# A nanobody against a RelE family toxin

The target is a RelE family toxin from a type II toxin-antitoxin system of Nostocales. Its site combines helices and strands, with hydrophobic side chains interspersed among acidic and neutral polar ones. The chemical problem is to cover the greasy parts without leaving polar groups buried and unpaired. All structures and binding effects here come from computation, and none has been measured.

Target sequence: MNEYQVIFSRSAQKEIDNLPTEVIGRISPKIEALAVEPRPNGCKKLSGQLSTWRIKVGDYRVIYKVNDDNRILEVVMVGPSKSSIQVG

Starting nanobody: QVQLQESGGGLVQAGGSLRLSCAASGSISSIIRMGWYRQAPGKQRELVAAIIYNSVPMYANSVKGRFTISRDNAANTVYLQMNSLKPEDTAVYYCNVLIATGGGGRDNYWGQGTQVTVSS

A model of the two together, with the target as the first chain:
Amino acid sequence: MNEYQVIFSRSAQKEIDNLPTEVIGRISPKIEALAVEPRPNGCKKLSGQLSTWRIKVGDYRVIYKVNDDNRILEVVMVGPSKSSIQVG
Amino acid sequence: QVQLQESGGGLVQAGGSLRLSCAASGSISSIIRMGWYRQAPGKQRELVAAIIYNSVPMYANSVKGRFTISRDNAANTVYLQMNSLKPEDTAVYYCNVLIATGGGGRDNYWGQGTQVTVSS
Repeated sequence: MNEYQVIFSRSAQKEIDNLPTEVIGRISPKIEALAVEPRPNGCKKLSGQLSTWRIKVGDYRVIYKVNDDNRILEVVMVGPSKSSIQVG
Repeated sequence: QVQLQESGGGLVQAGGSLRLSCAASGSISSIIRMGWYRQAPGKQRELVAAIIYNSVPMYANSVKGRFTISRDNAANTVYLQMNSLKPEDTAVYYCNVLIATGGGGRDNYWGQGTQVTVSS
């Protein structure tokens, strides 16, 4: 199976470092799964942006860019879906 | 306390390969990130590669396709295979581990650094 290579932008690297431990534990496997299937069920393509996608993990989102030709997936943002106090 | 032991640096010609290792010992609770950063003279320390929460490898764009990070979970050891080395990879490579502590705190540990020099 041809997996994608996952890279992280500098801002995403910093965001990962600051996530609560429980959140890292939920998000990390989802990012690893993107290397095998970059467009899983529940992902959304962000309008107005080239090859940019989003998945949600609890109250957090992962925004990433996909280059299918080179099989590269770049995580560009990891953070709360919004600053609201809404709960699921 | 956590102690880090690095090995594997040295002098290599461009196009060559090196393999770094870093073993963590001591009071290791929950590892958030373990891997390597590097610093060339006059430049800021930058990420090279790390493994996040024992699952996701993370690479800097500058090393994609050339470097591979792996982990031996039983030994708390990470390895960095560096292939197709370029003079631009010359730097001191530092092992780094970020550990979650009780109460939401974080402890950041650095190795002593190992010199990698790539000659043309």

Numbering is sequential along each chain rather than by an antibody scheme. Residues belong to the nanobody unless labelled as the target's. Each variant is compared with the parent sequence, the best design up to that point.

Variant 1. P57N replaces a CDR2 proline, which has no assignable contacts because the starting design lacks a reliable pose. Predicted affinity rises, and the variant becomes the parent sequence. N57 only grazes target V6 and F8, so the benefit may come from freeing the backbone to lie along the target's strand.

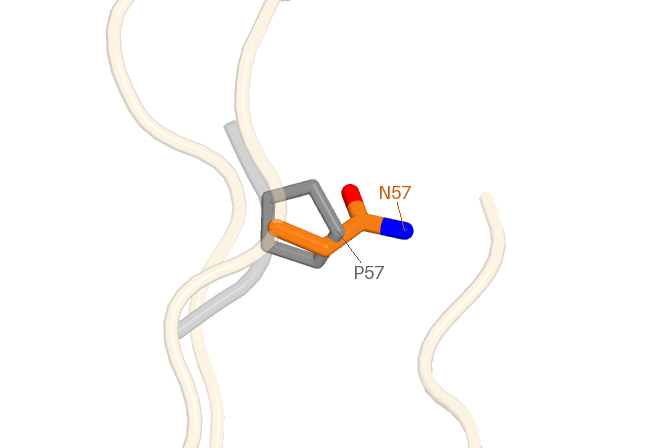
P57N, with the old side chain gray and the new one orange; target residues, blue in these close-ups, are too distant to appear. Only one of the repeated predictions is pictured each time, with dashes for its possible hydrogen bonds; some don't hold up in repeat predictions, and the text doesn't count them.

Variant 2. R33N, Y53V and Y59W are combined. R33 in CDR1 forms a salt bridge with target D17. In CDR2, Y53 lies against target I24 and G25, while Y59 covers target Q5 and shares a backbone hydrogen bond with target F8. The variant ranks far lower and has no dependable pose. Asparagine cannot keep the salt bridge, but any of the three mutations could be responsible.

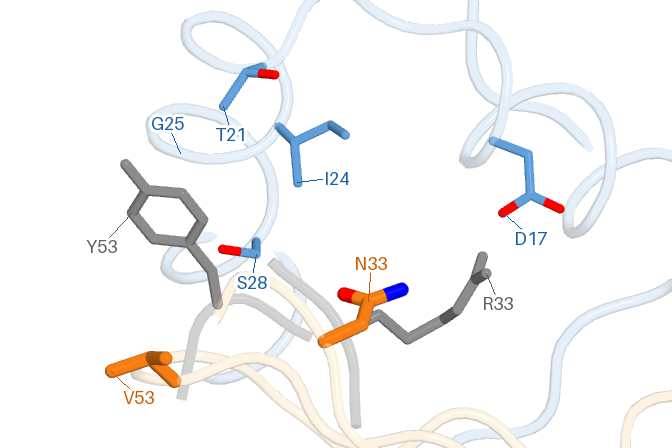
Y53V and R33N overlaid on the parent's pose, near target D17, T21, I24, G25 and S28.

Variant 3. M58I changes the CDR2 residue resting on target F8. Predicted affinity falls sharply, and the pose becomes uncertain. In this parent, the branched isoleucine may fit less readily than flexible methionine.

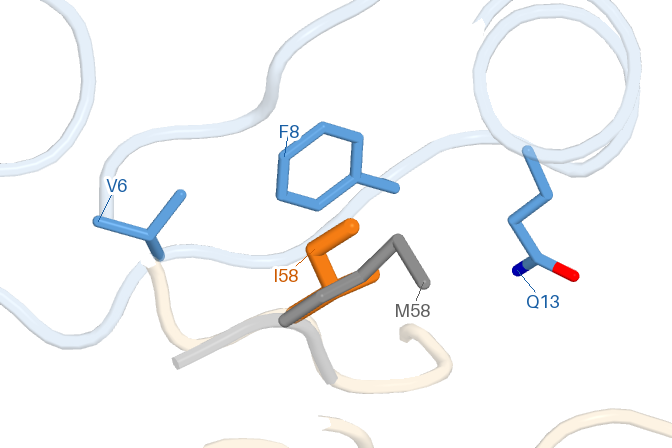
M58I overlaid on the parent's pose, near target V6, F8 and Q13.

Variant 4. Y53K puts lysine in place of the ring lying on target I24 and G25. The ranking drops steeply, with no settled pose. A flexible cation is probably a poor match for this uncharged patch of helix.

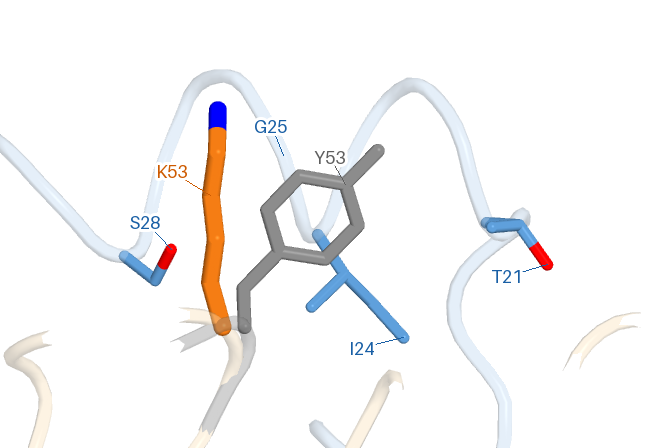
Y53K overlaid on the parent's pose, near target T21, I24, G25 and S28.

Variant 5. Y53W enlarges the same ring over target I24 and G25. This also ranks far lower and cannot be placed reliably. Aromatic character is evidently not enough, and the indole may be too bulky.

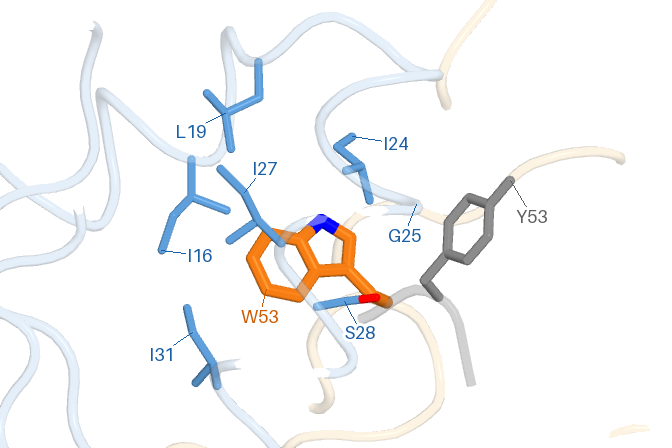
Y53W with nearby target residues, including I24, G25 and S28.

Variant 6. M58I, at the contact with target F8, is joined by L98R and R106K in CDR3. L98 has no persistent contact, while R106 hydrogen-bonds to the backbone of target D17 and L19. Predicted affinity falls a long way, and no clear pose emerges. M58I was already costly alone in this parent, so little can be said about the other two.

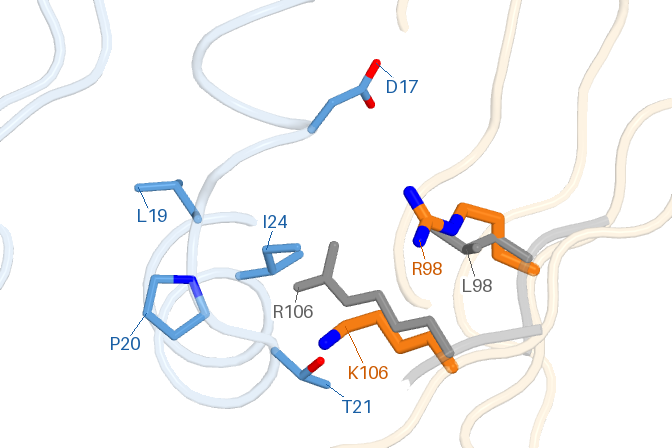
R106K and L98R overlaid on the parent's pose, near target D17, L19 and T21.

Variant 7. V56L accompanies M58I and R106K. V56 in CDR2 touches target E32, M58 touches target F8, and R106 bonds to the backbone of target D17 and L19. The variant ranks far higher, and all three mutations enter the parent sequence. L56 now spans target S28, I31 and E32, I58 stays on target F8, and K106 keeps only the bond to target L19. Y53 gains a hydrogen bond to the target T21 backbone, while N61 loses contact with target I7. Leucine's longer reach is a plausible cause, though it is not isolated. The cost of M58I evidently depends on context.

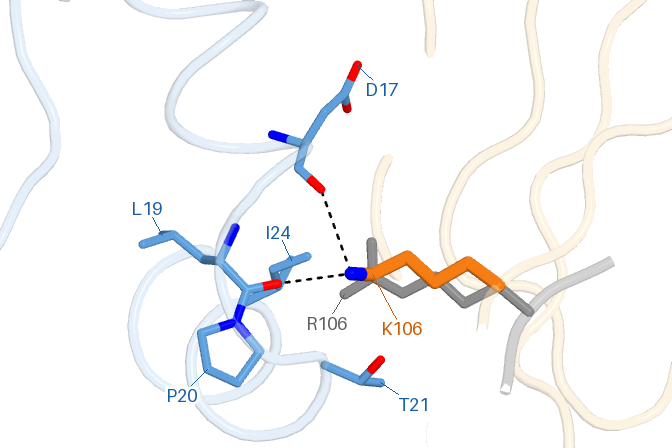
R106K near target D17, L19, P20, T21 and I24.

Variant 8. L98R alone adds charge at a position with no lasting target contact. Predicted affinity drops heavily, and the pose is no longer reliable. No lost contact explains this, but a hydrophobic residue here may help support CDR3.

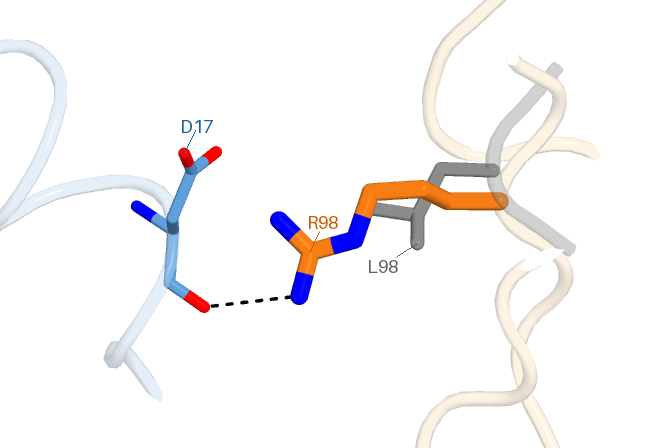
L98R near target D17.

Variant 9. Y53K, L98R and G105R add three positive charges. Y53 bonds to the target T21 backbone and covers target I24 and G25, while L98 and G105 in CDR3 make no regular contact. The variant ranks much lower, without a trustworthy pose. L98R could account for that by itself, leaving the effect of G105R unknown.

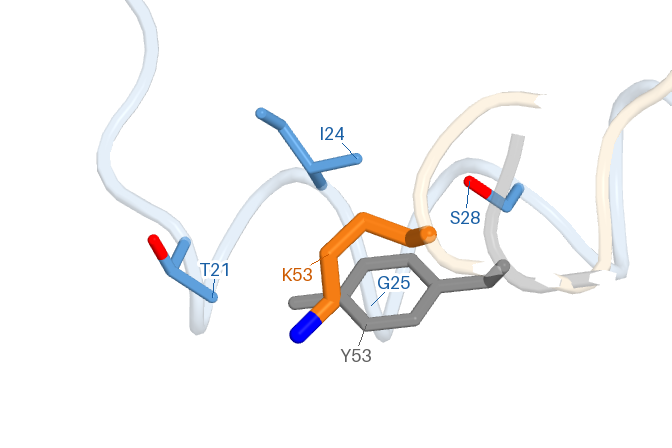
Y53K near target T21, I24, G25 and S28.

Variant 10. Y53K is now tested alone in this parent, replacing the contacts with target T21, I24 and G25. Again predicted affinity falls sharply and the pose is unresolved. The mismatch inferred for lysine seems to hold in both backgrounds.

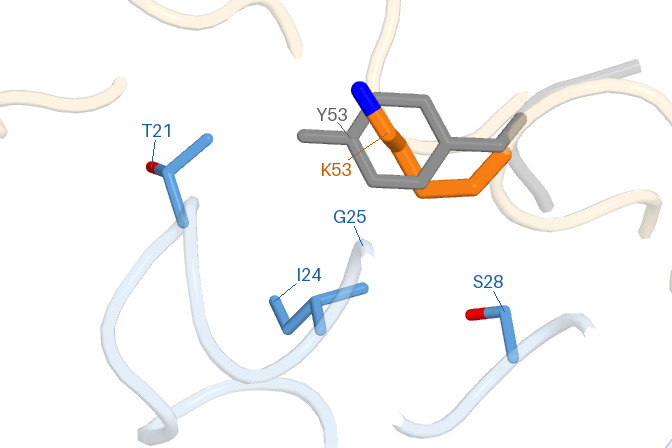
Y53K as a single mutation, near target T21, I24, G25 and S28.

Variant 11. I32V, Y53S and I58L come together. I32 in CDR1 rests on target T21 and I24, Y53 meets both of these and target G25, and I58 meets target F8. The combination ranks far lower and yields no convincing pose. Shrinking two side chains over one patch may leave it poorly covered, although I58L could also contribute.

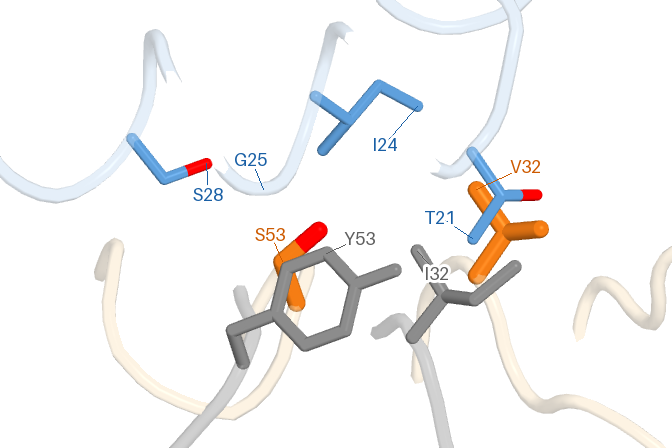
Y53S and I32V near target T21, I24, G25 and S28.

Variant 12. Y53N, L56N and K106A alter three contacts: Y53 with target T21, I24 and G25, L56 with target S28, I31 and E32, and K106 with the target L19 backbone. A large fall in predicted affinity follows, with no secure pose. Lost hydrophobic surface and the missing lysine hydrogen bond are both possible causes.

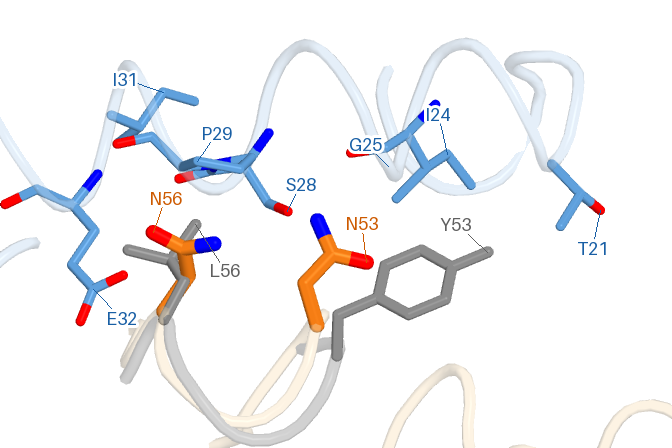
L56N and Y53N overlaid on the parent's pose, near target I24, G25, S28, I31 and E32.

Variant 13. I28L swaps isomers at a CDR1 position that does not consistently touch the target. It ranks higher and is carried into the parent sequence. L28 makes no persistent contact either, so the contacts leave this gain unexplained.

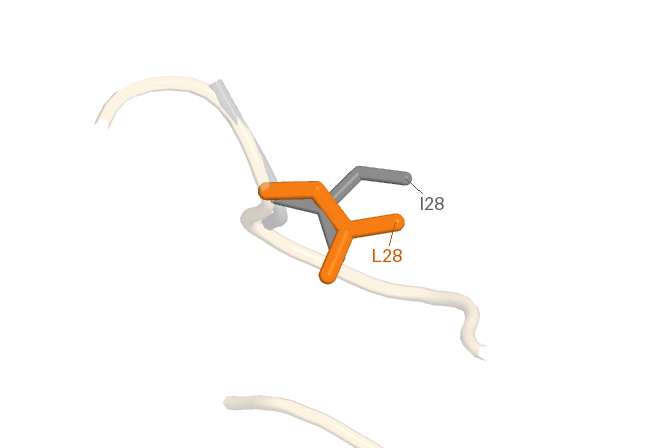
I28L, with no target residue near enough to draw.

Variant 14. I58T puts a smaller, polar side chain where isoleucine meets target F8. Predicted affinity falls steeply, and the pose becomes doubtful. Threonine keeps the branching, so the likely problem is less nonpolar surface against the phenyl ring.

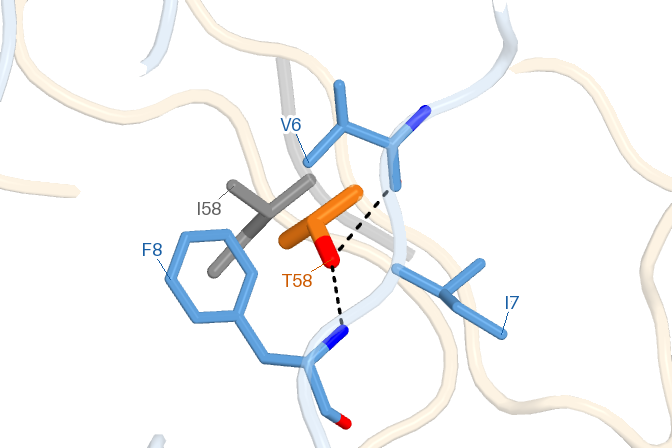
I58T near target V6, I7 and F8.

Variant 15. Y53D, N57K and I58M all lie in CDR2. Y53 contacts target T21, I24 and G25, N57 brushes target V6, and I58 sits on target F8. The ranking is essentially unchanged, and the parent sequence stays. D53 only skims target G25 and S28, K57 skims target V6 and F8, and M58 keeps the F8 contact. New packing of I52 on target I16 and Y59 on target I7 may offset the lost ring. Tyrosine at 53 is therefore replaceable in at least this combination.

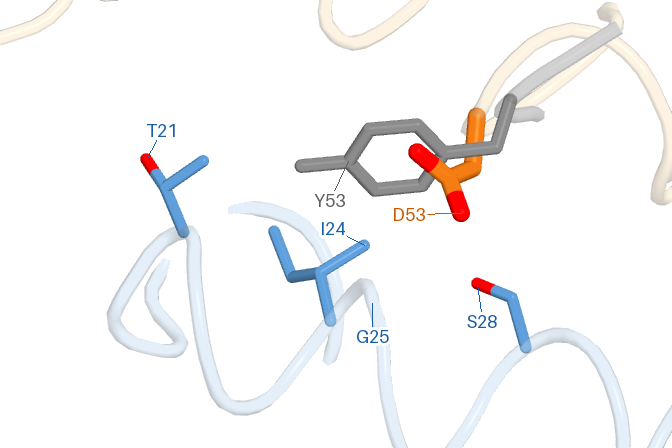
Y53D near target T21, I24, G25 and S28.

Variant 16. Y53L, N57K and L98K replace the ring on target T21, I24 and G25, the light touch on target V6, and a leucine with no steady partner. The variant ranks far lower. L53 retains only target I24, K57 still brushes target V6, and I32 loses target I24. K98 forms a salt bridge with target D17, which evidently cannot rescue the combination. Thinner helix coverage or the charge at 98 may be responsible.

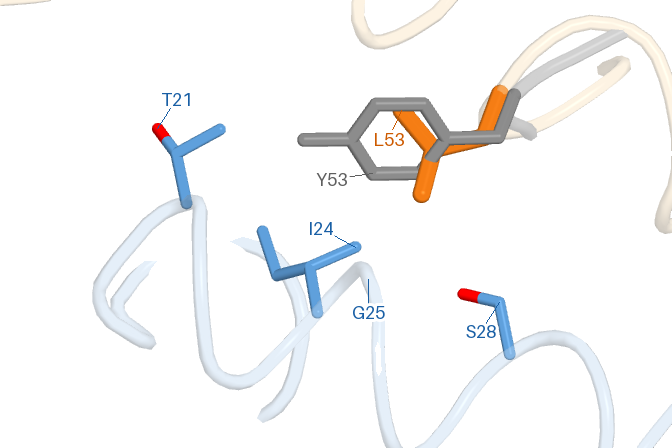
Y53L near target T21, I24, G25 and S28.

Variant 17. I32L changes the residue on target T21 and I24, while N54G in CDR2 and L98M change residues without stable contacts. Predicted affinity rises, and all three are kept. L32 touches only target T21, M98 grazes target D17, and G54 has no steady contact. Y53 loses both its bond to target T21 and its packing on target I24. These contacts do not explain the gain. Glycine may ease the CDR2 turn, but no mutation is isolated.

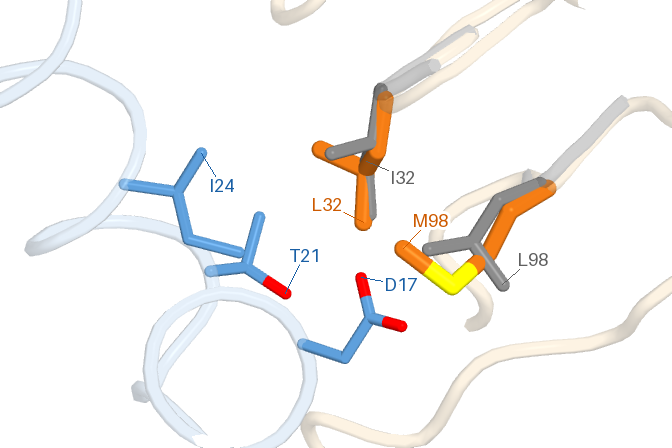
I32L and L98M near target D17, T21 and I24.

Variant 17 is the best design overall. It ranks far above the start and has a confidently predicted interface.

Final nanobody: QVQLQESGGGLVQAGGSLRLSCAASGSLSSILRMGWYRQAPGKQRELVAAIIYGSLNIYANSVKGRFTISRDNAANTVYLQMNSLKPEDTAVYYCNVMIATGGGGKDNYWGQGTQVTVSS

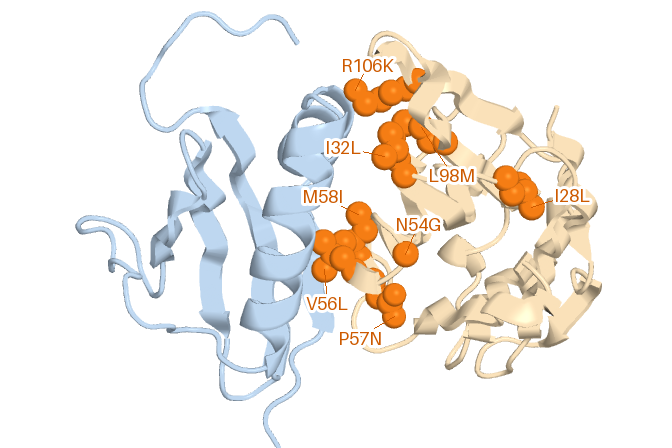
The final complex, with the target pale blue, the nanobody pale orange and side chains that differ from the start as orange spheres.

The predictions favor an interface centered on CDR2. Along the target's strand, Y59 makes backbone hydrogen bonds with target V6 and F8 and packs on target Q5. Position 57 does better as asparagine than as proline, and target F8 suits a sizeable nonpolar residue at 58, isoleucine or methionine depending on context. The framework extends this surface: G65 and F67 hydrogen-bond through their backbones to target Q5, K64 lies on target I7 and I72, and L47 meets target Q13.

On the helices, the favored design places leucine at 56 across target S28, I31 and E32, tyrosine at 53 over target G25, and leucine at 32 on target T21. Its polar anchors are R33 with target D17, S55 with target E32, and K106 with the target L19 backbone, though none is tested alone. Position 98 does best as leucine or methionine. The predictions argue against lysine or tryptophan at 53, threonine at 58, and positive charge at 98, even when that charge can reach target D17.